Mutating a minibinder against a bacterial zinc ribbon domain-containing protein

The target is a zinc ribbon domain-containing protein from bacteria.

Target sequence: MSATVELVPLFCTQCGTPVPAAQDEVAWTCATCGEGLVLDDEKGVRALEVRFARSSVEPGLTWKPFWVAIGRARFEVRQTYGSDRGPDELWASPQTFVLPAFECSLEEAGAWGLSFLRNPPRLAPGPAGRLQRVTVAADEAKALAEFVVLTVEAERQDRLKSVSFHLELEPPVLWALPFTGAEGSLQLTLAA

Starting binder: MEKTLLVYYKVIIIDEDGNEKEIYKKEKVKLDDVEEDDDDFEIVEKVVDKLAEEYIKEYNKDVKIEAMIPGLHYMVQEYDKDKKKLNR

Modelled complex:
């Protein structure tokens, strides 16, 4: 038997235009008025600010969505198989987490998050473009951020055994980041 | 008690020559043996043990499990293919 999943039609909260959303999409921009929209488990469709980062290149951009949030990790337990060490000094201050809002493997998501953690992007709002599909909810962005924290700690080569921490993450903001080039060799083109 | 947990993990499959293959997964893991007084460490340990059993059954090789349950706990545990825990 074929299971056909029918989506209830979604409407832009600003202009009422129907939004043709795929089953796995969680956020969009309205094709008519540009309003950002998100599916909320409790409230249905609501407005969401979507920011497009200024690009140093104009035509031919691919706009990939990322959740951007400031967070602070507080560690409760950190144990190694040898002498216990404190967490990385990086966590003494808030950090900016930039995490894919599009489907990719956990390995790829971790790599994106770690790369941006180590080289934080400077984001300034610019003109809107065509946002690629957003399939990762903000709640998963927090889990991905936690995974990045653990990746940093696990890579410290001190034979980490276990760690517990609390990540205090500000509400993520959805940013579209600009890329140029062919699929498989895309390059980030931030103006700053 | 039954409990289903979303687990982010890396499995390292280790062959007899010491070559490593890494597998990253995000998946729901069902535990049938959670006790009311289990702490966070005990819950993650049960997840790691279950994952190790499944991967050893599939690959018949030593494994190292690095697992996280978001908001809970992170653990690293190495097993030989006879499901014996290895503490280095």
């Amino acid at each position: 038997m074929s299971a056909t999943v029918e989506l209830v039609p979604l409407f832009c909260t600003q202009c009422g235009t129907p939004v043709p959303a795929a089953q796995d999409e969680v956020a969009w921009t309205c094709a008519t008025c540009g309003e950002g929209l998100v599916l909320d488990d409790e409230k249905g469709v609501r407005a969401l600010e979507v920011r497009f980062a200024r690009s140093s290149v104009e035509p031919g951009l691919t706009w990939k969505p990322f959740w951007v949030a400031i967070g602070r990790a507080r560690f409760e337990v950190r144990q190694t198989y040898g002498s216990d060490r404190g967490p990385d000094e990086l966590w003494a201050s808030p950090q900016t987490f930039v995490l894919p809002a599009f489907e990719c493997s956990l390995e790829e998501a971790g790599a994106w998050g770690l790369s941006f953690l180590r080289n934080p992007p400077r984001l300034a709002p610019g003109p809107a473009g065509r946002l690629q599909r957003v399939t990762v909810a903000a709640d998963e962005a927090k889990a991905l951020a936690e995974f990045v924290v653990l990746t940093v700690e696990a890579e410290r080569q001190d034979r980490l055994k276990s760690v517990s921490f609390h990540l205090e993450l500000e509400p993520p903001v959805l940013w579209a980041l600009p890329f140029t080039g062919a699929e498989g060799s895309l390059q980030l083109t931030l103006a700053a | 008690m039954e409990k289903t947990l979303l687990v982010y993990y890396k499995v390292i499959i280790i062959d007899e020559d010491g070559n490593e293959k890494e597998i990253y997964k995000k998946e729901k893991v069902k535990l049938d043996d959670v006790e009311e007084d289990d702490d966070d460490f005990e819950i993650v340990e049960k997840v790691v043990d279950k994952l190790a059993e499944e991967y050893i059954k599939e690959y018949n090789k030593d494994v190292k499990i690095e697992a996280m349950i978001p908001g809970l706990h992170y653990m690293v545990q190495e097993y030989d293919k006879d499901k014996k825990k290895l503490n280095r």

All structures and binding effects described here are predicted by computation, not measured.

1. Binder V7 has no stable target contact, while Y74 lies against target L150, L160 and V163 and forms a backbone hydrogen bond with V163. What do V7A and Y74Q do together? Result: The candidate ranks far higher and becomes the parent, the design that receives further mutations. Q74 touches target L150 and F165 and hydrogen-bonds to the F165 backbone, while A7 makes no stable contact. The new bond plausibly helps, although the two mutations are not separated.

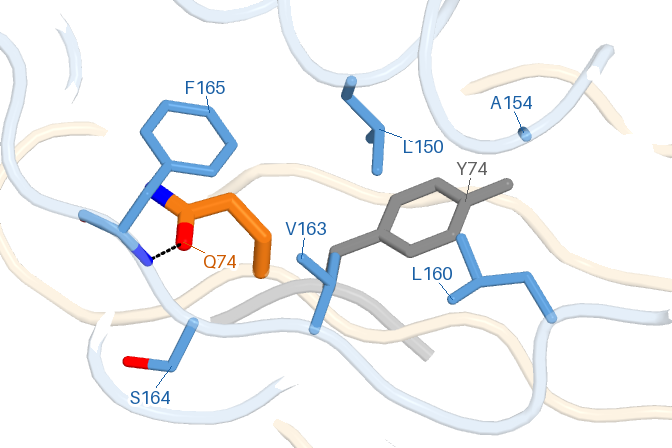
Y74Q near target L150, L160, V163 and F165, with the old side chain gray, the new one orange and target residues blue. Here and below, any dashes link polar atoms that lie close in one sampled model; the discussion ignores those that don't recur across predictions.

2. In the binder's third strand, E66 rests on target A154 and A67 grazes target L150. How does E66K with A67I fare? Result: Predicted affinity decreases sharply, and the parent stays. The candidate cannot be placed reliably on the target. Either the reversed charge or the added bulk could be responsible.

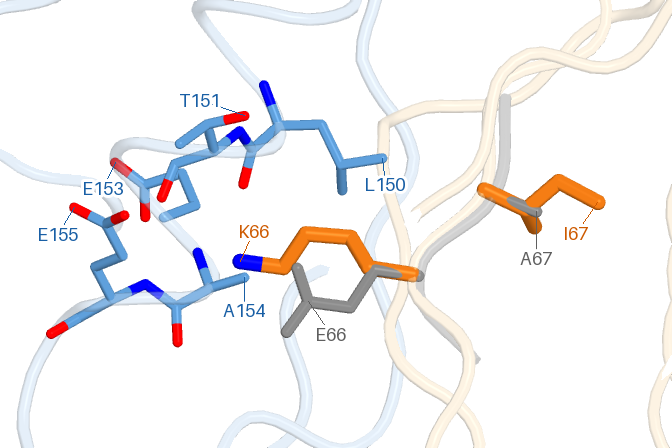
E66K and A67I overlaid on the parent's pose, near target L150, E153, A154 and E155.

3. Binder E78, in the fourth strand, makes no lasting target contact. Does E78R change the prediction? Result: The ranking is about the same, and the mutation is not kept. R78 only brushes target Y81, probably too lightly to matter.

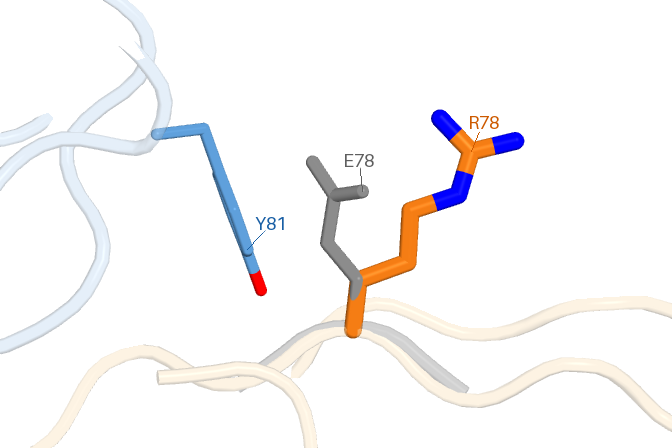
E78R beside target Y81.

4. Binder Y24, in the second strand, sits against target L106, E107 and F147. What follows from Y24S? Result: The candidate is a poorer predicted binder and is set aside. Serine still touches target L106 and E107 but no longer reaches F147, suggesting that the contact between aromatic rings is useful.

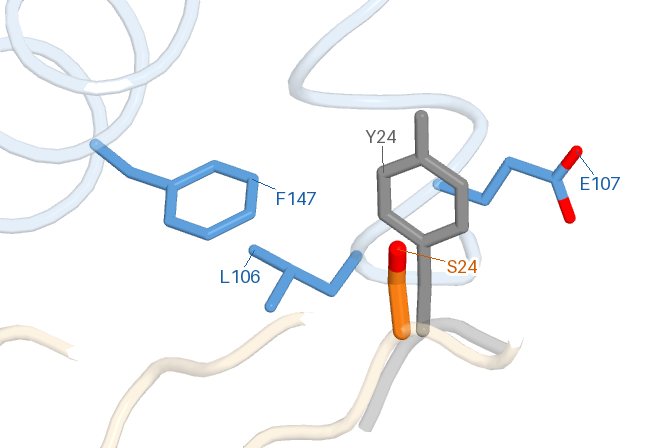
Y24S with target L106, E107 and F147.

5. Binder Q77, in the fourth strand, lightly contacts target Y81 and K161. How does Q77V compare? Result: It comes out roughly level in the prediction, so the parent stays. Valine has no stable target contact, which implies that glutamine's light contacts contribute little.

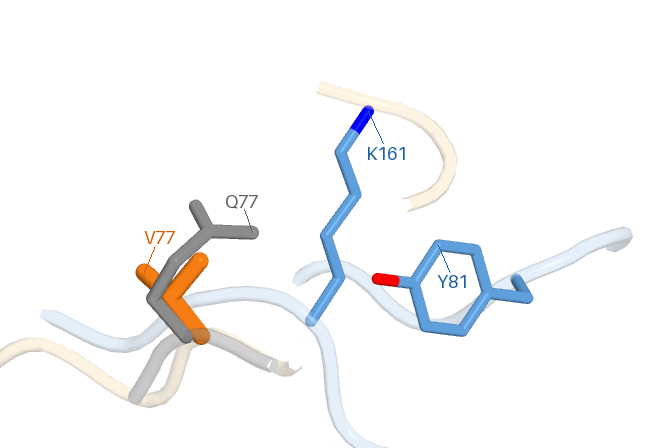
Q77V near target Y81 and K161.

6. Binder Y8, in the first strand, nestles among target L106, A143, L144 and F147, while the binder's terminal R88 skims target Y81. What happens with Y8E and R88M? Result: The candidate ranks far lower and is dropped. No dependable binding arrangement emerges. A charge placed in a hydrophobic patch is a likely cause, though R88M may contribute.

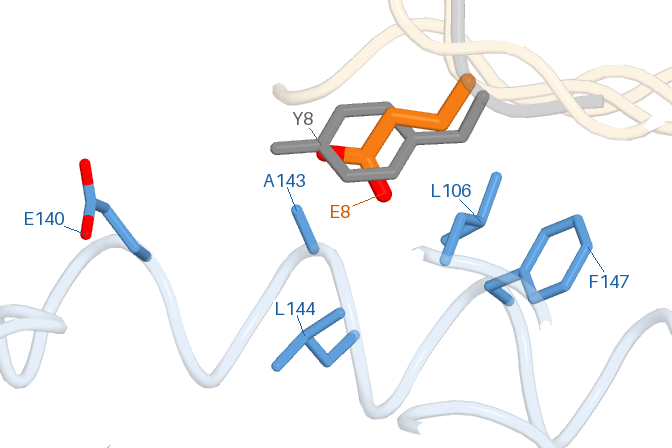
Y8E among target L106, E140, A143, L144 and F147.

7. The parent's Y24 still contacts target L106, E107 and F147. What does Y24K do? Result: Predicted affinity decreases, and tyrosine stays. Lysine touches target E107 and F147 but loses L106, while binder Q74 gains contact with target V163. A positive charge near target E107 apparently cannot replace a ring that spans both hydrophobic residues.

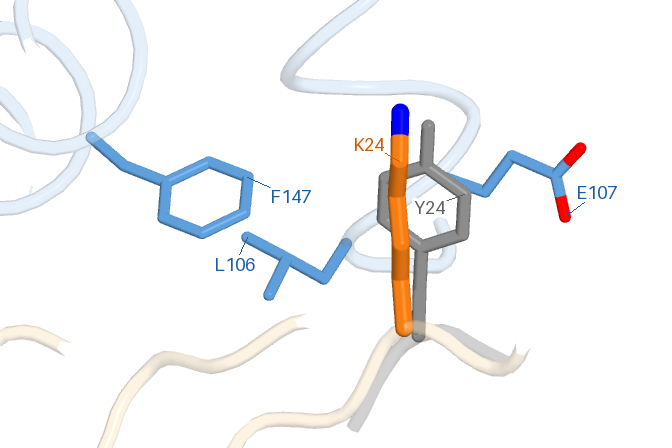
Y24K with target L106, E107 and F147.

8. Binder K25 grazes target L106, next to where binder Y24 meets target L106, E107 and F147. How does Y24S fare alongside K25G? Result: The pair comes out far behind in the prediction and is discarded. Its placement on the target is uncertain. Since Y24S alone costs less, glycine seems to add a penalty, perhaps by loosening the second strand.

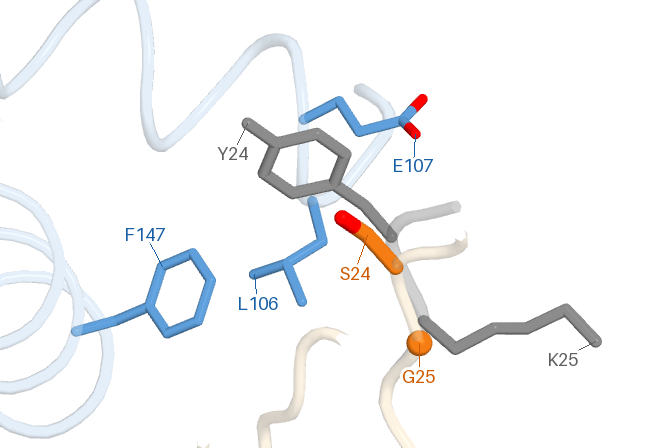
Y24S and K25G near target L106, E107 and F147.

9. In the binder's fourth strand, H73 touches and hydrogen-bonds to target S164, and V76 leans on target L160. What is the effect of H73T with V76E? Result: This is a much poorer predicted binder, and the parent stays. The complex cannot be modelled with confidence. Glutamate may be ill suited to a place beside leucine, but neither mutation is tested alone.

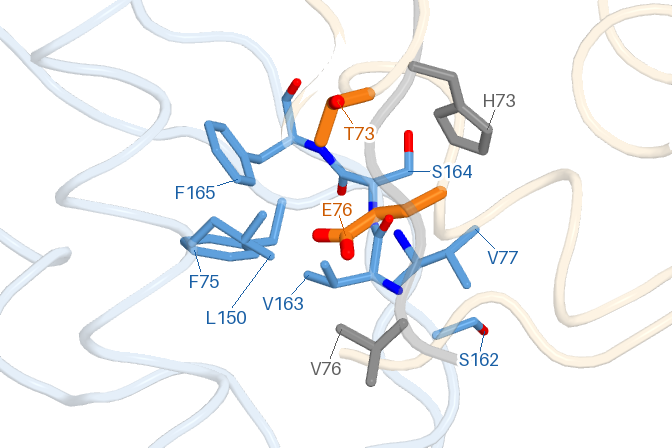
H73T and V76E overlaid on the parent's pose, near target S162, V163, S164 and F165.

10. Binder Y8 contacts target L106, A143, L144 and F147. Where does Y8N rank? Result: It ranks far lower and is not kept. Asparagine retains target L106 and F147 but loses A143 and L144, although binder P70 picks up A143. Even an uncharged replacement is costly, so this patch probably needs a large, mostly nonpolar side chain.

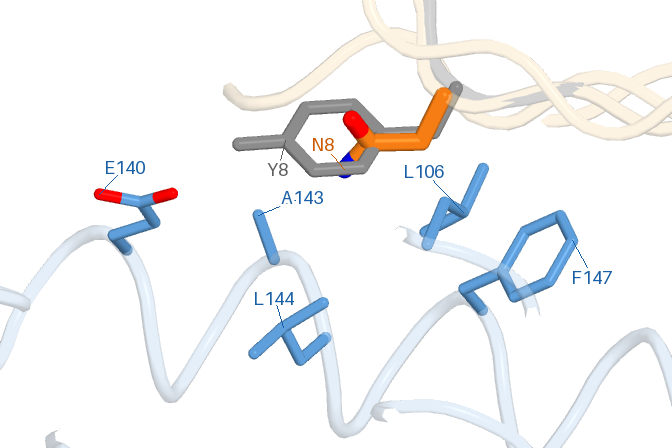
Y8N among target L106, E140, A143, L144 and F147.

11. Binder Q74 touches target L150 and F165 and hydrogen-bonds to the F165 backbone. What does Q74F bring? Result: Predicted affinity decreases, so glutamine remains. Phenylalanine recovers the original tyrosine's contacts with target L150, L160 and V163, including the backbone bond to V163. Binder M68 also gains target L150, and binder P70 gains target A143. The lost bond to F165 appears to be worth more than this added packing.

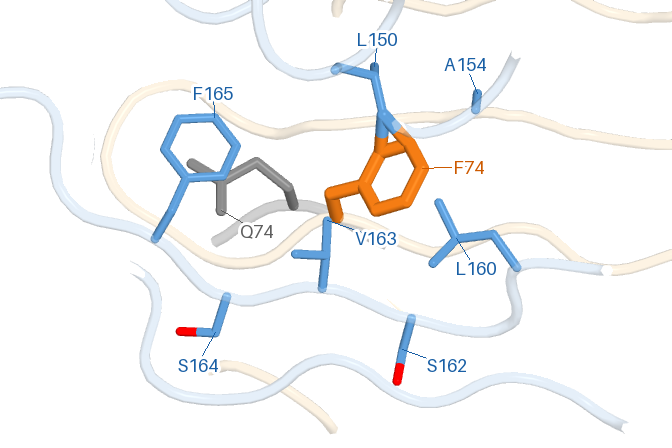
Q74F near target L150, L160, V163 and F165.

12. Binder Y9, in the first strand, only brushes target L106 and F147. How does Y9L compare? Result: The candidate comes out behind in the prediction and is set aside. Leucine makes the same light contacts, so they do not explain the loss.

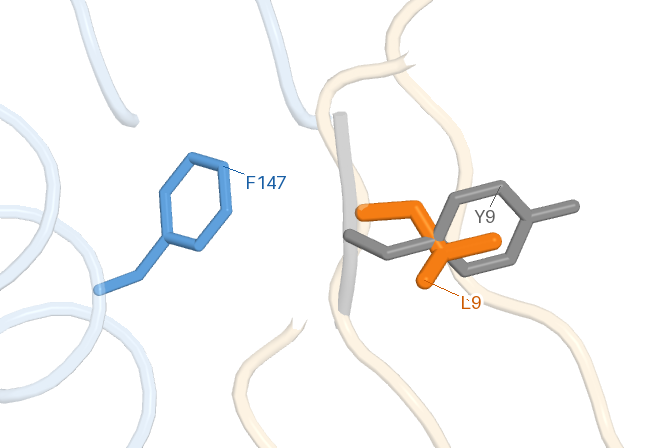
Y9L beside target F147.

13. Binder F41, in the helix, has no stable target contact, while third-strand M68 lies against target A143, E146 and F147. What do F41Y and M68N do together? Result: Predicted affinity increases, and this candidate becomes the parent. N68 touches and hydrogen-bonds to target E146, binder P70 gains target A143, and Y41 makes no lasting contact. A polar partner for the glutamate may explain the gain, but an effect of F41Y cannot be excluded.

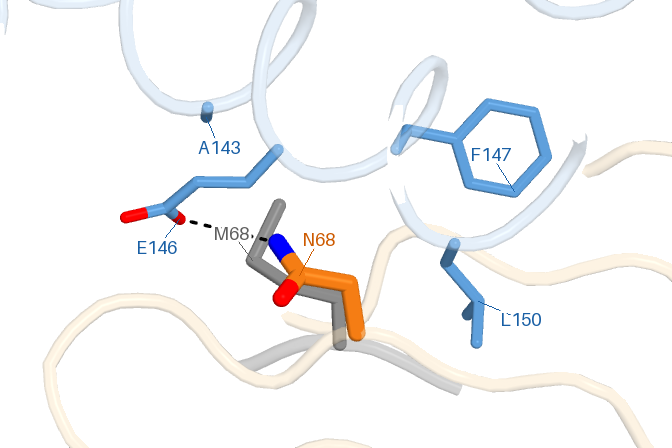
M68N with target A143, E146, F147 and L150.

14. Binder Y9 skims target L106 and F147, and binder E66 rests on target A154. What comes of Y9D with E66Q? Result: The candidate ranks far lower, and neither mutation is kept. The prediction offers no trustworthy pose. Aspartate is generally unfavorable in strands and would bring charge near hydrophobic residues, though E66Q may share the blame.

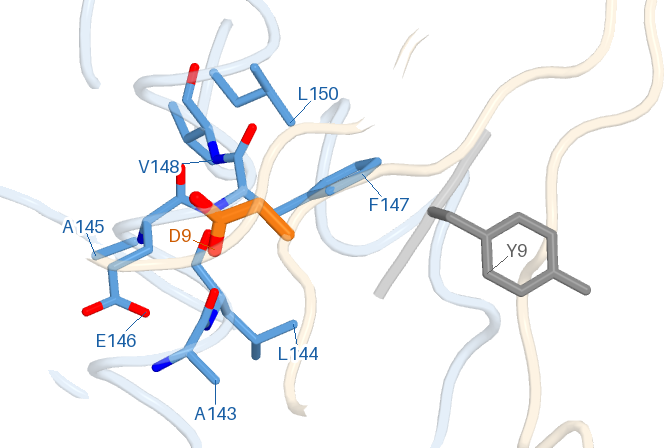
Y9D overlaid on the parent's pose, near target A143, L144, E146 and F147.

15. In the current parent, H73 makes only glancing contact with target S164. How does H73G fare? Result: The candidate is a better predicted binder and becomes the parent. Glycine has no stable target contact, and binder V76 loses its contact with target L160. These changes do not account for the gain; added backbone freedom beside binder Q74 is one possibility.

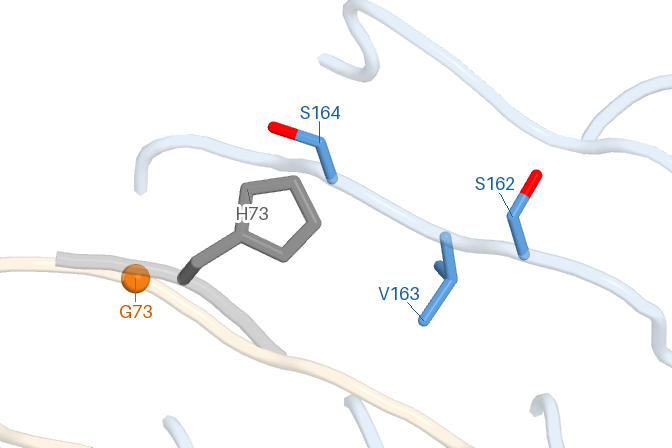
H73G near target S162, V163 and S164.

16. Binder Q74 now touches target F165 and hydrogen-bonds to its backbone. What happens with Q74L? Result: It ranks lower, and the parent stays. Leucine contacts target L150, V163 and F165 and forms a backbone bond with V163. Binder V76 regains target L160 and forms a backbone bond with target K161, binder Q77 hydrogen-bonds to target Y81, and binder E66 loses target A154. As with phenylalanine, the added contacts seem not to compensate for losing glutamine's hydrogen bond.

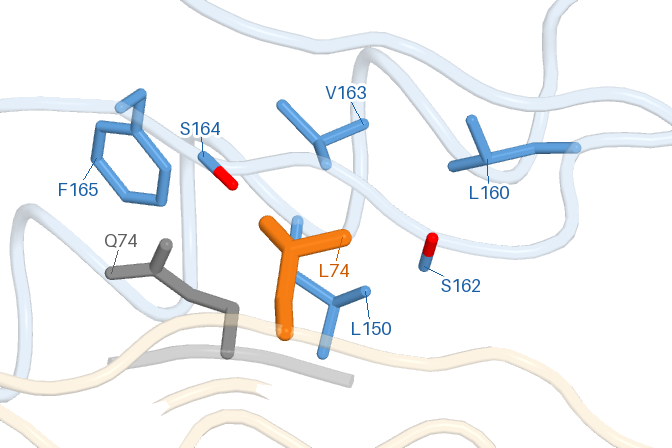
Q74L near target L150, L160, V163 and F165.

The best design is candidate 15, which carries V7A, F41Y, M68N, H73G and Y74Q. It ranks far higher than the start, and its interface is predicted with confidence.

Final binder: MEKTLLAYYKVIIIDEDGNEKEIYKKEKVKLDDVEEDDDDYEIVEKVVDKLAEEYIKEYNKDVKIEANIPGLGQMVQEYDKDKKKLNR

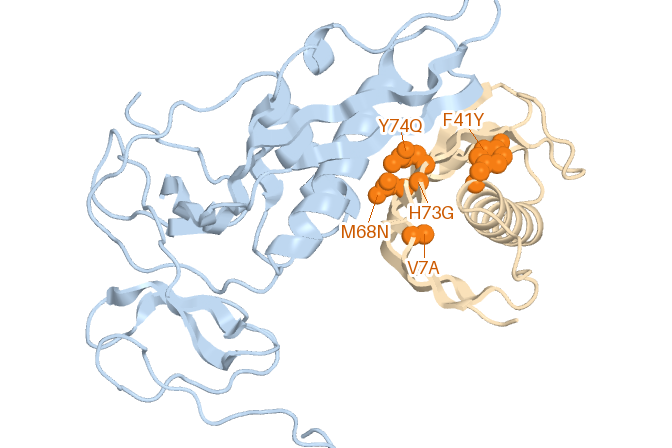
The final complex, with the target pale blue, the binder pale orange and side chains that differ from the start as orange spheres.

Against this target, the predictions favor large aromatic side chains at binder positions 8 and 24. Both tyrosines cover target L106 and F147, and Y8 also reaches target A143 and L144 and hydrogen-bonds to E140. Tyrosine is preferred to leucine at binder position 9, despite its light contact.

Elsewhere, the predictions favor polar partners. Glutamine at binder position 74 bonds to the target F165 backbone and outranks phenylalanine and leucine. Asparagine at 68 bonds to target E146, though it is tested only alongside F41Y, and glycine is preferred to histidine at 73. Binder K26 forms a salt bridge with target E140, binder E66 and P70 rest on target A154 and A143 respectively, and the backbone of binder L86 bonds to target Y81; none of these four is mutated alone.

The predictions argue against small polar or charged replacements for binder Y8 and Y24, and against hydrophobic replacements for Q74, even when they add contacts. Glycine at binder position 25 and new or reversed charges at 9, 66 and 76 also warrant caution, although that evidence comes only from paired mutations.